# Fitting a nanobody to the helices and tail of a DUF3551 protein

The site on this target, a DUF3551 domain-containing protein from Xanthobacteraceae, posed a problem of mixed chemistry. Its helices displayed leucine and methionine among positively charged arginines, and the nearby C-terminal tail ended in a bulky tryptophan. A binder had to cover the greasy surfaces while leaving charges and backbone polar groups with partners or access to water.

The target sequence was: MKRLFGLFVVLAALGGFSAQAQPLPEICAKKKSCFMTFDGPDRGFCQAYVEGKSCFMAFNDASDRGWCQHLREGKSCMMALDGDARRDCEAGRVPREHRRWMRLCSTW

The starting nanobody was: QLQLVESGGGLVQAGGSMRLSCAASRNDGINLYGWHRQAPGKQRELVAKIQFFLSDEADSVKGRFTISRDNTKNTVYLQMNSLKVEDTAVYYCAAKVFSSKQTYWGQGTQVTVSS

Co-folded model of the target and the binder:
Amino acid sequence: MKRLFGLFVVLAALGGFSAQAQPLPEICAKKKSCFMTFDGPDRGFCQAYVEGKSCFMAFNDASDRGWCQHLREGKSCMMALDGDARRDCEAGRVPREHRRWMRLCSTW
Amino acid sequence: QLQLVESGGGLVQAGGSMRLSCAASRNDGINLYGWHRQAPGKQRELVAKIQFFLSDEADSVKGRFTISRDNTKNTVYLQMNSLKVEDTAVYYCAAKVFSSKQTYWGQGTQVTVSS
Repeated sequence: MKRLFGLFVVLAALGGFSAQAQPLPEICAKKKSCFMTFDGPDRGFCQAYVEGKSCFMAFNDASDRGWCQHLREGKSCMMALDGDARRDCEAGRVPREHRRWMRLCSTW
Repeated sequence: QLQLVESGGGLVQAGGSMRLSCAASRNDGINLYGWHRQAPGKQRELVAKIQFFLSDEADSVKGRFTISRDNTKNTVYLQMNSLKVEDTAVYYCAAKVFSSKQTYWGQGTQVTVSS
């Protein structure tokens, strides 16, 4: 787990702690809810990674739910994903939207 | 209330290894852990962080320090290898939770690297 995710961070090639954190001030400050701010897939990403709602509650799409379960809830690639997604997961290839949302409000 | 308790610090010879532990009083709702350190006369600096399961280490320690997490024990670790005298500092565990903007801090644990 750590080694695969570390490799993805290294592929971002910015070293140290990336400037990719893009706080949406009102969402990261908890002044607006994900439900009121987004619709479609962005709502699920926001609910899972900013509000901490369960992956089951945040995503109807099975692939996004599986990635969320792997990345946020710590399930193995084999338990969370299948097919090409599992293969990507085992190779440390995290989908861009999941990676982006995971880092959105996670700066110090 | 989230409480963080560090352990594992102490005295070590240069070139040696040490593992710090940070026990959290609960595990749910935490989305970010970090290890920070403060050397005498310097500002506290982030050394490593783990967001969910994505780890990242500061350039100054990359390749020597590794952050990891064990959810079954509500514990985050900092494995420190190839220690140098300049790694001497008080090391603090920090965490952020989904429900708060507040950063929670442990009491700190002293790491002293002798030549």

All structures and outcomes here are computational predictions, and real binding may differ. Residues are numbered sequentially along each chain, without an antibody numbering scheme.

In the starting model, the nanobody's CDR2 lay against the helices around target L71 and M102. Binder L32, H36, L46, A94, K96 and T103 surrounded target W108, while F98 in CDR3 reached target V50, E51 and G52. Each trial applied mutations to the running best, initially this design.

## CDR3 and the pocket around target W108

In the first trial, Y33M, A58Y and F98D had essentially no predicted effect on binding, and none was carried forward. Binder F98 had covered target V50 through G52 and made a backbone hydrogen bond to target K30, whereas the aspartate only grazed K30. Binder position 33 still brushed target W108, and 58 made no lasting contact. The nanobody shifted, however, gaining hydrogen bonds from its F53 backbone to target L71 and from its T103 to target W108, which may have offset the lost packing.

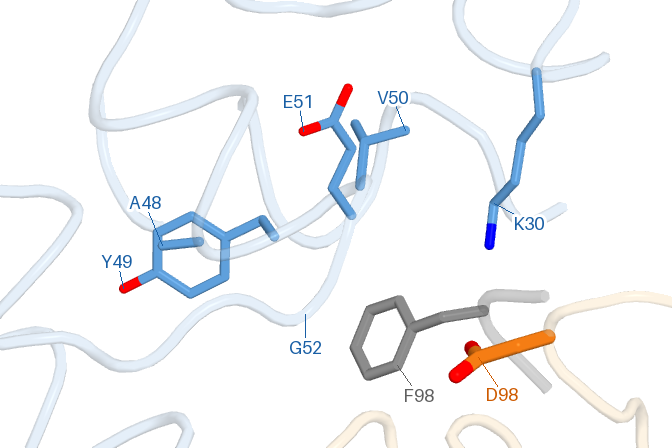
F98D is shown near target K30 and V50 through G52, with the old side chain gray, the new one orange and target residues blue. The close-ups each come from a single predicted structure, whose polar contacts are dashed; only those that persist from model to model count as bonds in the text.

Introducing S55E, A94L and F98L decreased the predicted affinity. Binder S55 had no stable partner, but A94 had sat against target W108 and F98 against the target's V50 patch. Leucine at 94 may have crowded the tryptophan, although the variant could not be placed reliably enough to check.

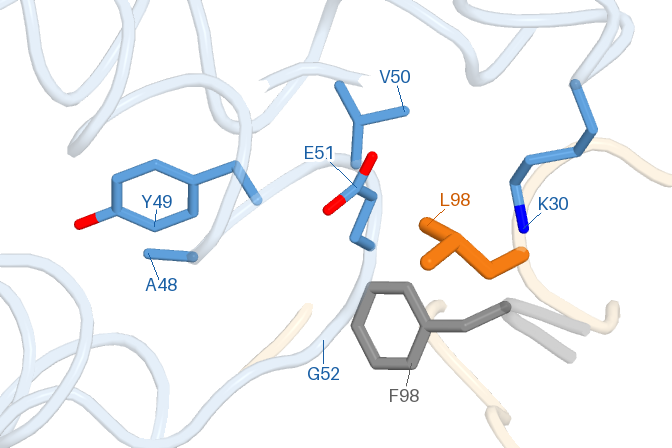
F98L is shown with target K30 and A48 through G52.

Judged against the running best, L32V, Q51T and F98N gave diminished binding in the model. Binder L32 had touched target S106 and W108, Q51 had hydrogen bonded to the backbone of target M102, and F98 had covered target V50. Shortening all of them may have loosened several parts of the interface together, but no dependable complex emerged to show which mattered.

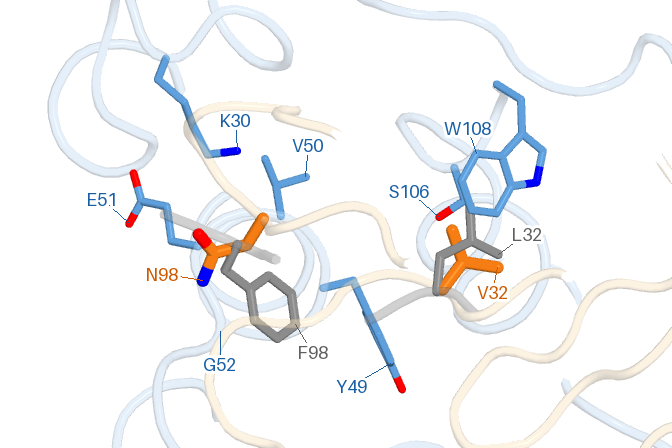
F98N and L32V are overlaid on the earlier pose, near target V50, E51, S106 and W108.

## CDR2 and the helical face

The computed effect of Q51N, D56T and A94M on binding was unfavorable. Asparagine has less reach than the glutamine that had bonded to target M102, and methionine needs more room than alanine beside target W108. Binder D56 had only skimmed target F17 and R103. With the variant's placement uncertain, reach and crowding remained guesses.

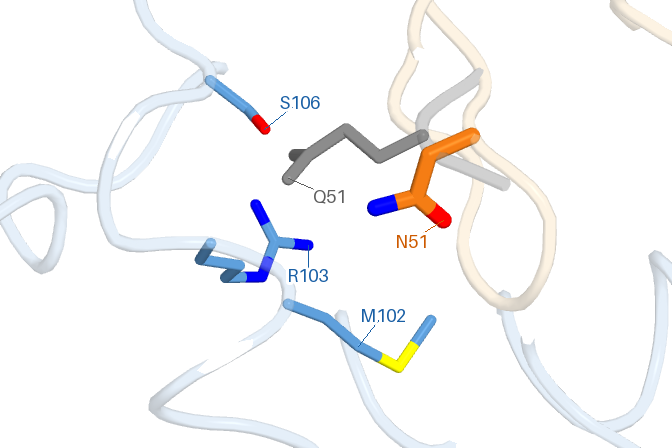
Q51N is overlaid on the earlier pose beside target M102, R103 and S106.

Introducing Q51W, F52E and A95W lowered the expected affinity and left no credible binding geometry. Binder F52 had rested among target Y49, L71, R72 and M102, a largely nonpolar setting in which burying a carboxylate would probably be costly. The tryptophans also added bulk near target M102 and W108, so the glutamate could not be blamed alone.

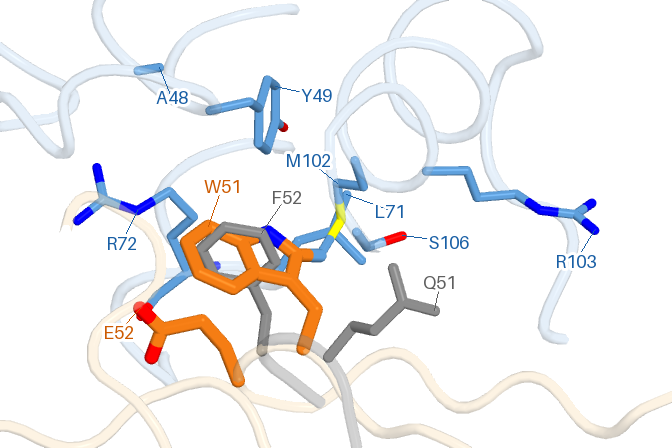
Q51W and F52E are shown with target Y49, L71, R72, M102 and R103.

Against the running best, still the starting design, L32V, Q51I and F53Y conferred improved predicted binding, and all were carried forward. Binder V32 kept the contacts with target S106 and W108. At 51, isoleucine exchanged glutamine's hydrogen bond for packing against target M102, R103 and S106, suggesting that a branched hydrocarbon suited this surface. Binder Y53 lay against target R72 and G74, with its backbone hydrogen bonded to that of target L71. Either CDR2 change could plausibly have helped, but the trial did not separate the mutations.

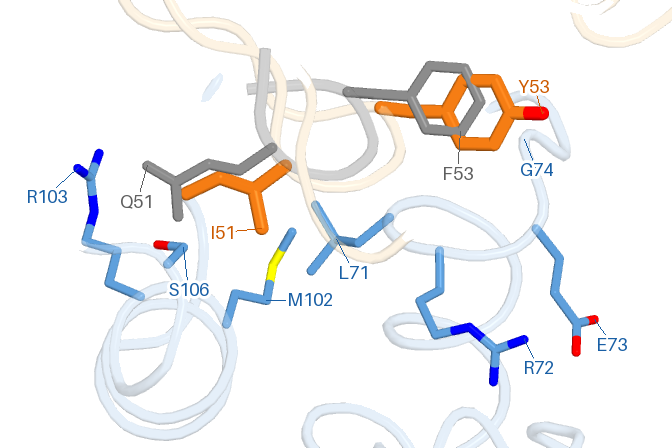
F53Y and Q51I are shown with target L71 through G74, M102, R103 and S106.

The predicted effect of K49R, I51L and Y53N was unfavorable. Binder K49 had lightly touched the target's tail, whereas arginine placed its positive charge near target R103. Binder L51 retained target M102 and R103 but lost S106, as did binder V32. Binder N53 preserved the backbone pairing with target L71 and added a hydrogen bond there, yet gave up the ring's contacts with target R72 and G74. Repulsion and thinner packing were both plausible costs.

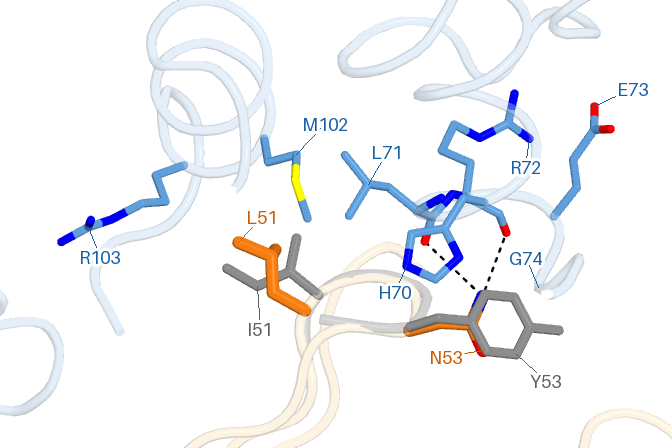
Y53N and I51L are shown with target H70 through G74, M102 and R103.

Introducing K49Y alone decreased the modelled affinity. The lysine had made only glancing contact with target S106 and W108, and the variant had no trustworthy pose, so the contacts did not explain the loss. A rigid ring may have fitted poorly where a slender, flexible lysine could adapt.

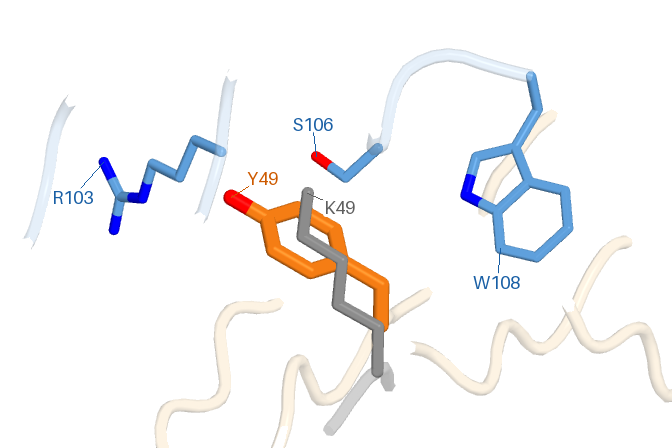
Binder K49Y is shown beside target R103, S106 and W108.

Compared with the running best, F52Y, Y53V and S99I weakened predicted binding. Binder Y52 kept target R72 and M102 but traded target Y49 for L71. Binder V53 held the backbone bond to target L71 and touched that residue, while losing target R72 and G74. Binder I99 gained packing against target K30 and E51 and a backbone hydrogen bond to K30. Those additions apparently failed to compensate for the altered CDR2 aromatics.

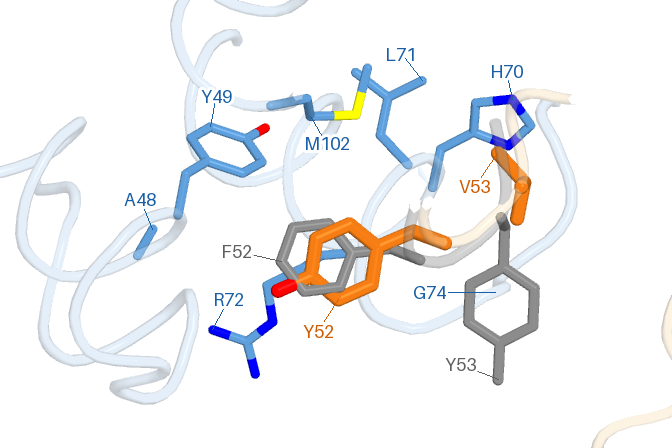
F52Y and Y53V are shown with target Y49, L71, R72, G74 and M102.

The computed effect of D56E on binding was favorable, and it joined the running best. Binder D56 had by now formed a salt bridge with target R103, and glutamate kept the same partner. Since the charge was unchanged, the extra methylene probably let the carboxylate meet the arginine at a better distance or angle.

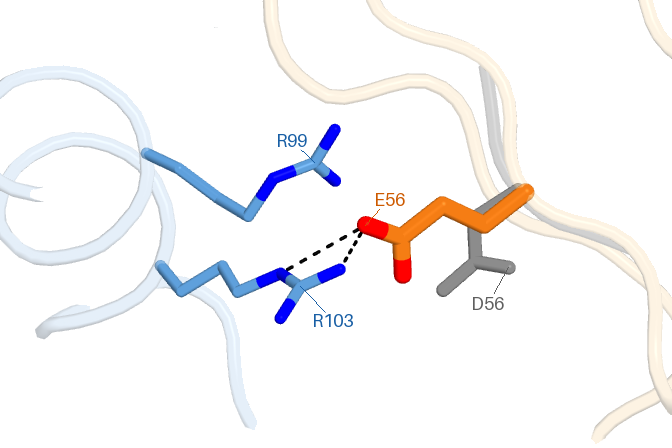
D56E is shown with target R99 and R103.

Introducing F52I reduced the predicted affinity. Phenylalanine had contacted target Y49, R72 and M102, whereas isoleucine touched target L71 and M102. The neighbouring binder Y53 also lost its backbone bond to target L71 and its packing on R72 and G74, meeting target V94 instead. Binder F98 picked up target Y49 and R72 without rescuing the design. The ring at 52 thus seemed to hold the adjacent loop in place as well as making its own contacts.

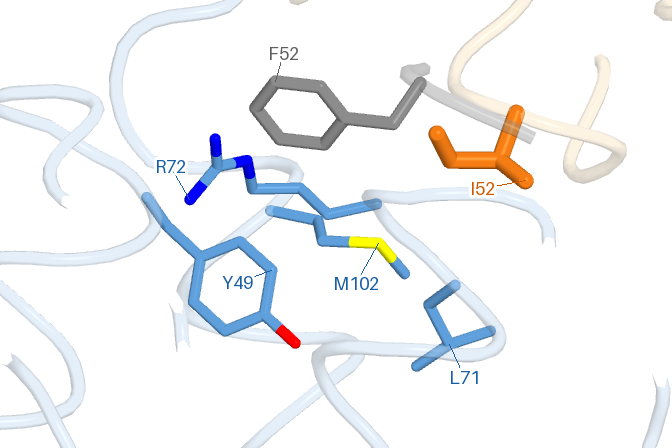
F52I is shown among target Y49, L71, R72 and M102.

## CDR1, CDR3 and the target's tail

Judged against the running best, I30M, I51V and F98I conferred about the same predicted binding and were not retained. Binder position 30 made no steady contact before or after, and the shorter V51 lost target R103. With isoleucine, binder position 98 left the target's V50 patch for C105 and S106. Binder S99 then touched target C28 and paired its backbone with target C105, while binder L54 gained target L71. These gains and losses may have cancelled.

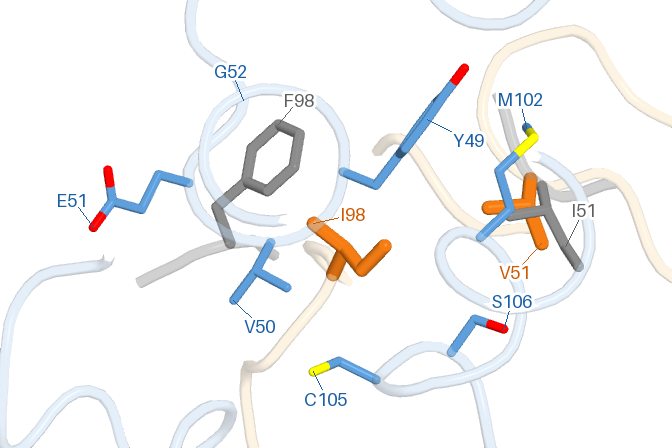
F98I and I51V are shown with target V50 through G52, M102, C105 and S106.

The predicted effect of D28V, I30M and F98I was strongly favorable, and this variant became the running best. Binder I98 again moved to target C105 and S106, the S99 backbone paired with target C105, and binder L54 reached target L71. Binder F52 lost target Y49, and neither V28 nor M30 of the binder made a steady contact.

This variant differed from the preceding one only in keeping I51 and carrying D28V. The fuller packing of I51 may have let the CDR3 rearrangement pay off, or removing the charge at binder position 28 may have helped indirectly. The contacts could not settle which.

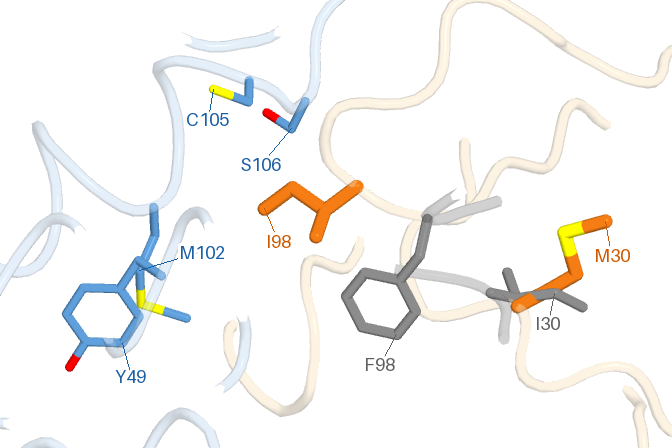
F98I and I30M are shown near target Y49, M102, C105 and S106, with the old binder overlaid on the new pose.

Introducing E56D, K96V and I98Y sharply decreased the expected affinity. Binder E56 had been bridging target R99 and R103, and in the shifted complex aspartate held neither. Binder V96 still touched target W108 but lacked lysine's hydrogen bond to the target T107 backbone. Binder Y98 kept target C105 while reaching back to hydrogen bond with target V50, and the backbone pairing of binder S99 disappeared. A new bond from binder K49 to target W108 evidently did not make up for losses on both the helix and the tail.

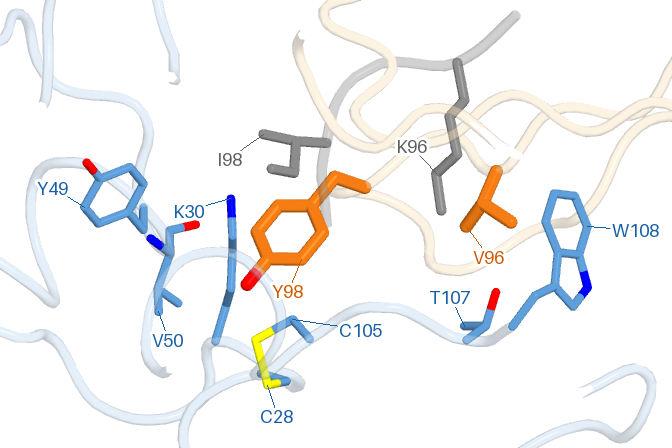
I98Y and K96V are shown with target V50, C105, T107 and W108.

## The surface around target L71 and R99

Relative to the running best, Y33T, I51L and L54G greatly diminished modelled binding. Binder Y33 had only brushed target W108, but I51 had covered target M102, R103 and S106, and L54 had spanned target L71, R99 and M102. Glycine removed that last side chain and would have made the loop more flexible. This was a plausible cause, though no reliable structure was obtained and the other mutations may have contributed.

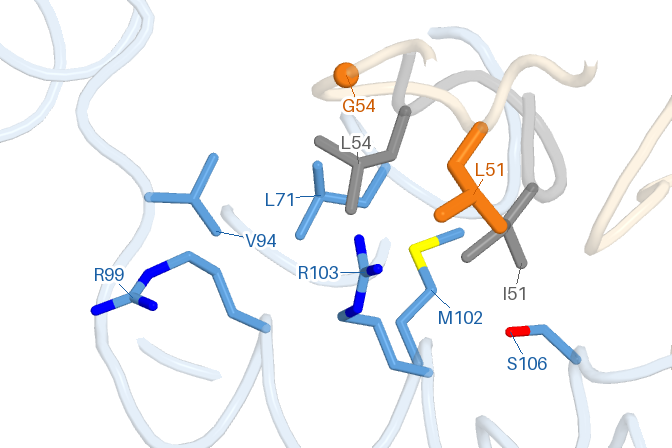
I51L and L54G are shown with target L71, R99, M102, R103 and S106.

The computed effect of V32I, L54W and S100D was strongly unfavorable. Binder I32 kept target S106 and W108, and position 100 stayed out of contact. Binder W54 retained target R99 and M102 but exchanged L71 for V94. The nanobody shifted, its F52 losing target R72 and its Y53 losing both packing and backbone pairing with target L71. The indole was probably too large for the space that leucine had filled.

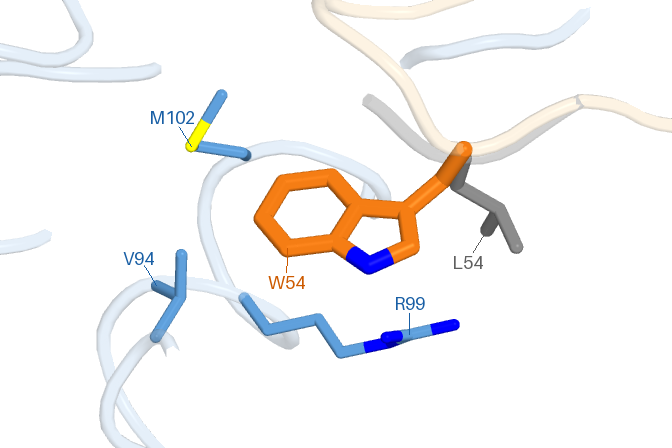
L54W is shown with target V94, R99 and M102, with the old binder overlaid on the new pose.

Introducing Y53V, A94L and A95F greatly decreased the predicted affinity. Binder V53 kept its hold on target L71 but uncovered target R72, E73 and G74. Binder L94 still met target W108, while F95 found no stable partner. Elsewhere, binder L54 lost target L71 and R99, and binder I98 slipped from target C105 toward V50, despite a new hydrogen bond from binder K96 to C105. The missing ring and the added bulk at the base of CDR3 may both have disturbed the fit.

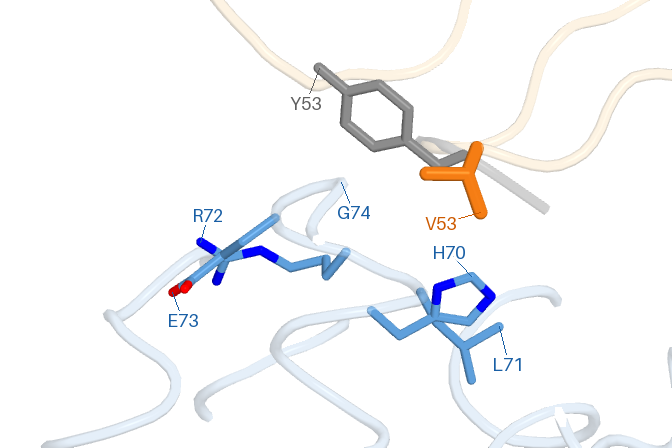
Y53V is shown with target H70 through G74.

## What the site asks of a binder

The best design overall came from the thirteenth trial and carried D28V, I30M, L32V, Q51I, F53Y, D56E and F98I. It was predicted to bind far better than the starting nanobody, with moderate confidence in the modelled interface.

Its sequence was: QLQLVESGGGLVQAGGSMRLSCAASRNVGMNVYGWHRQAPGKQRELVAKIIFYLSEEADSVKGRFTISRDNTKNTVYLQMNSLKVEDTAVYYCAAKVISSKQTYWGQGTQVTVSS

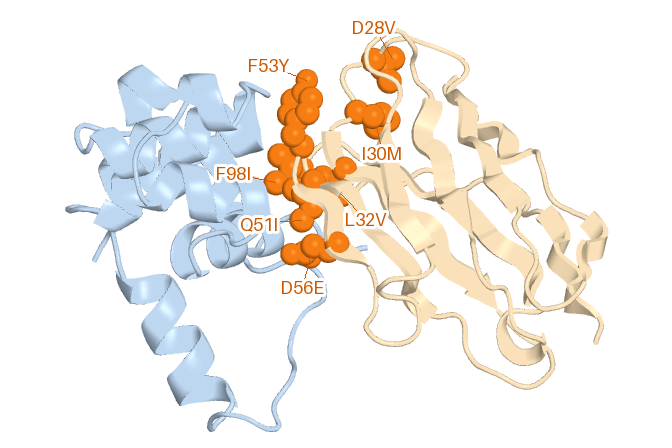
The final complex is shown with the target pale blue, the binder pale orange and side chains that differ from the start as orange spheres.

On the helical face, the predictions favored a closely fitted, largely hydrophobic CDR2: isoleucine at 51, phenylalanine at 52, tyrosine at 53 and leucine at 54, covering the surface around target L71, R72 and M102. Beside them, glutamate at 56 reached target R99 and R103. The evidence was cleanest for binder F52, E56 and K49, each tested by a single mutation, and in the final model that lysine hydrogen bonded to target S106.

Along the tail, the favored arrangement enclosed target W108 with binder V32, H36, K49, A94, K96 and T103, with K96 also bonding to the target T107 backbone. Isoleucine at 98 lay on target C105 and S106, accompanied by backbone pairing from binder S99, although its benefit was never isolated.

The predictions argued against tyrosine at binder position 49 and against removing the ring at 52. Less directly, through combined mutations, they disfavored arginine at 49, leucine at 51, small side chains at 53, glycine or tryptophan at 54, and extra bulk at 94 and 95.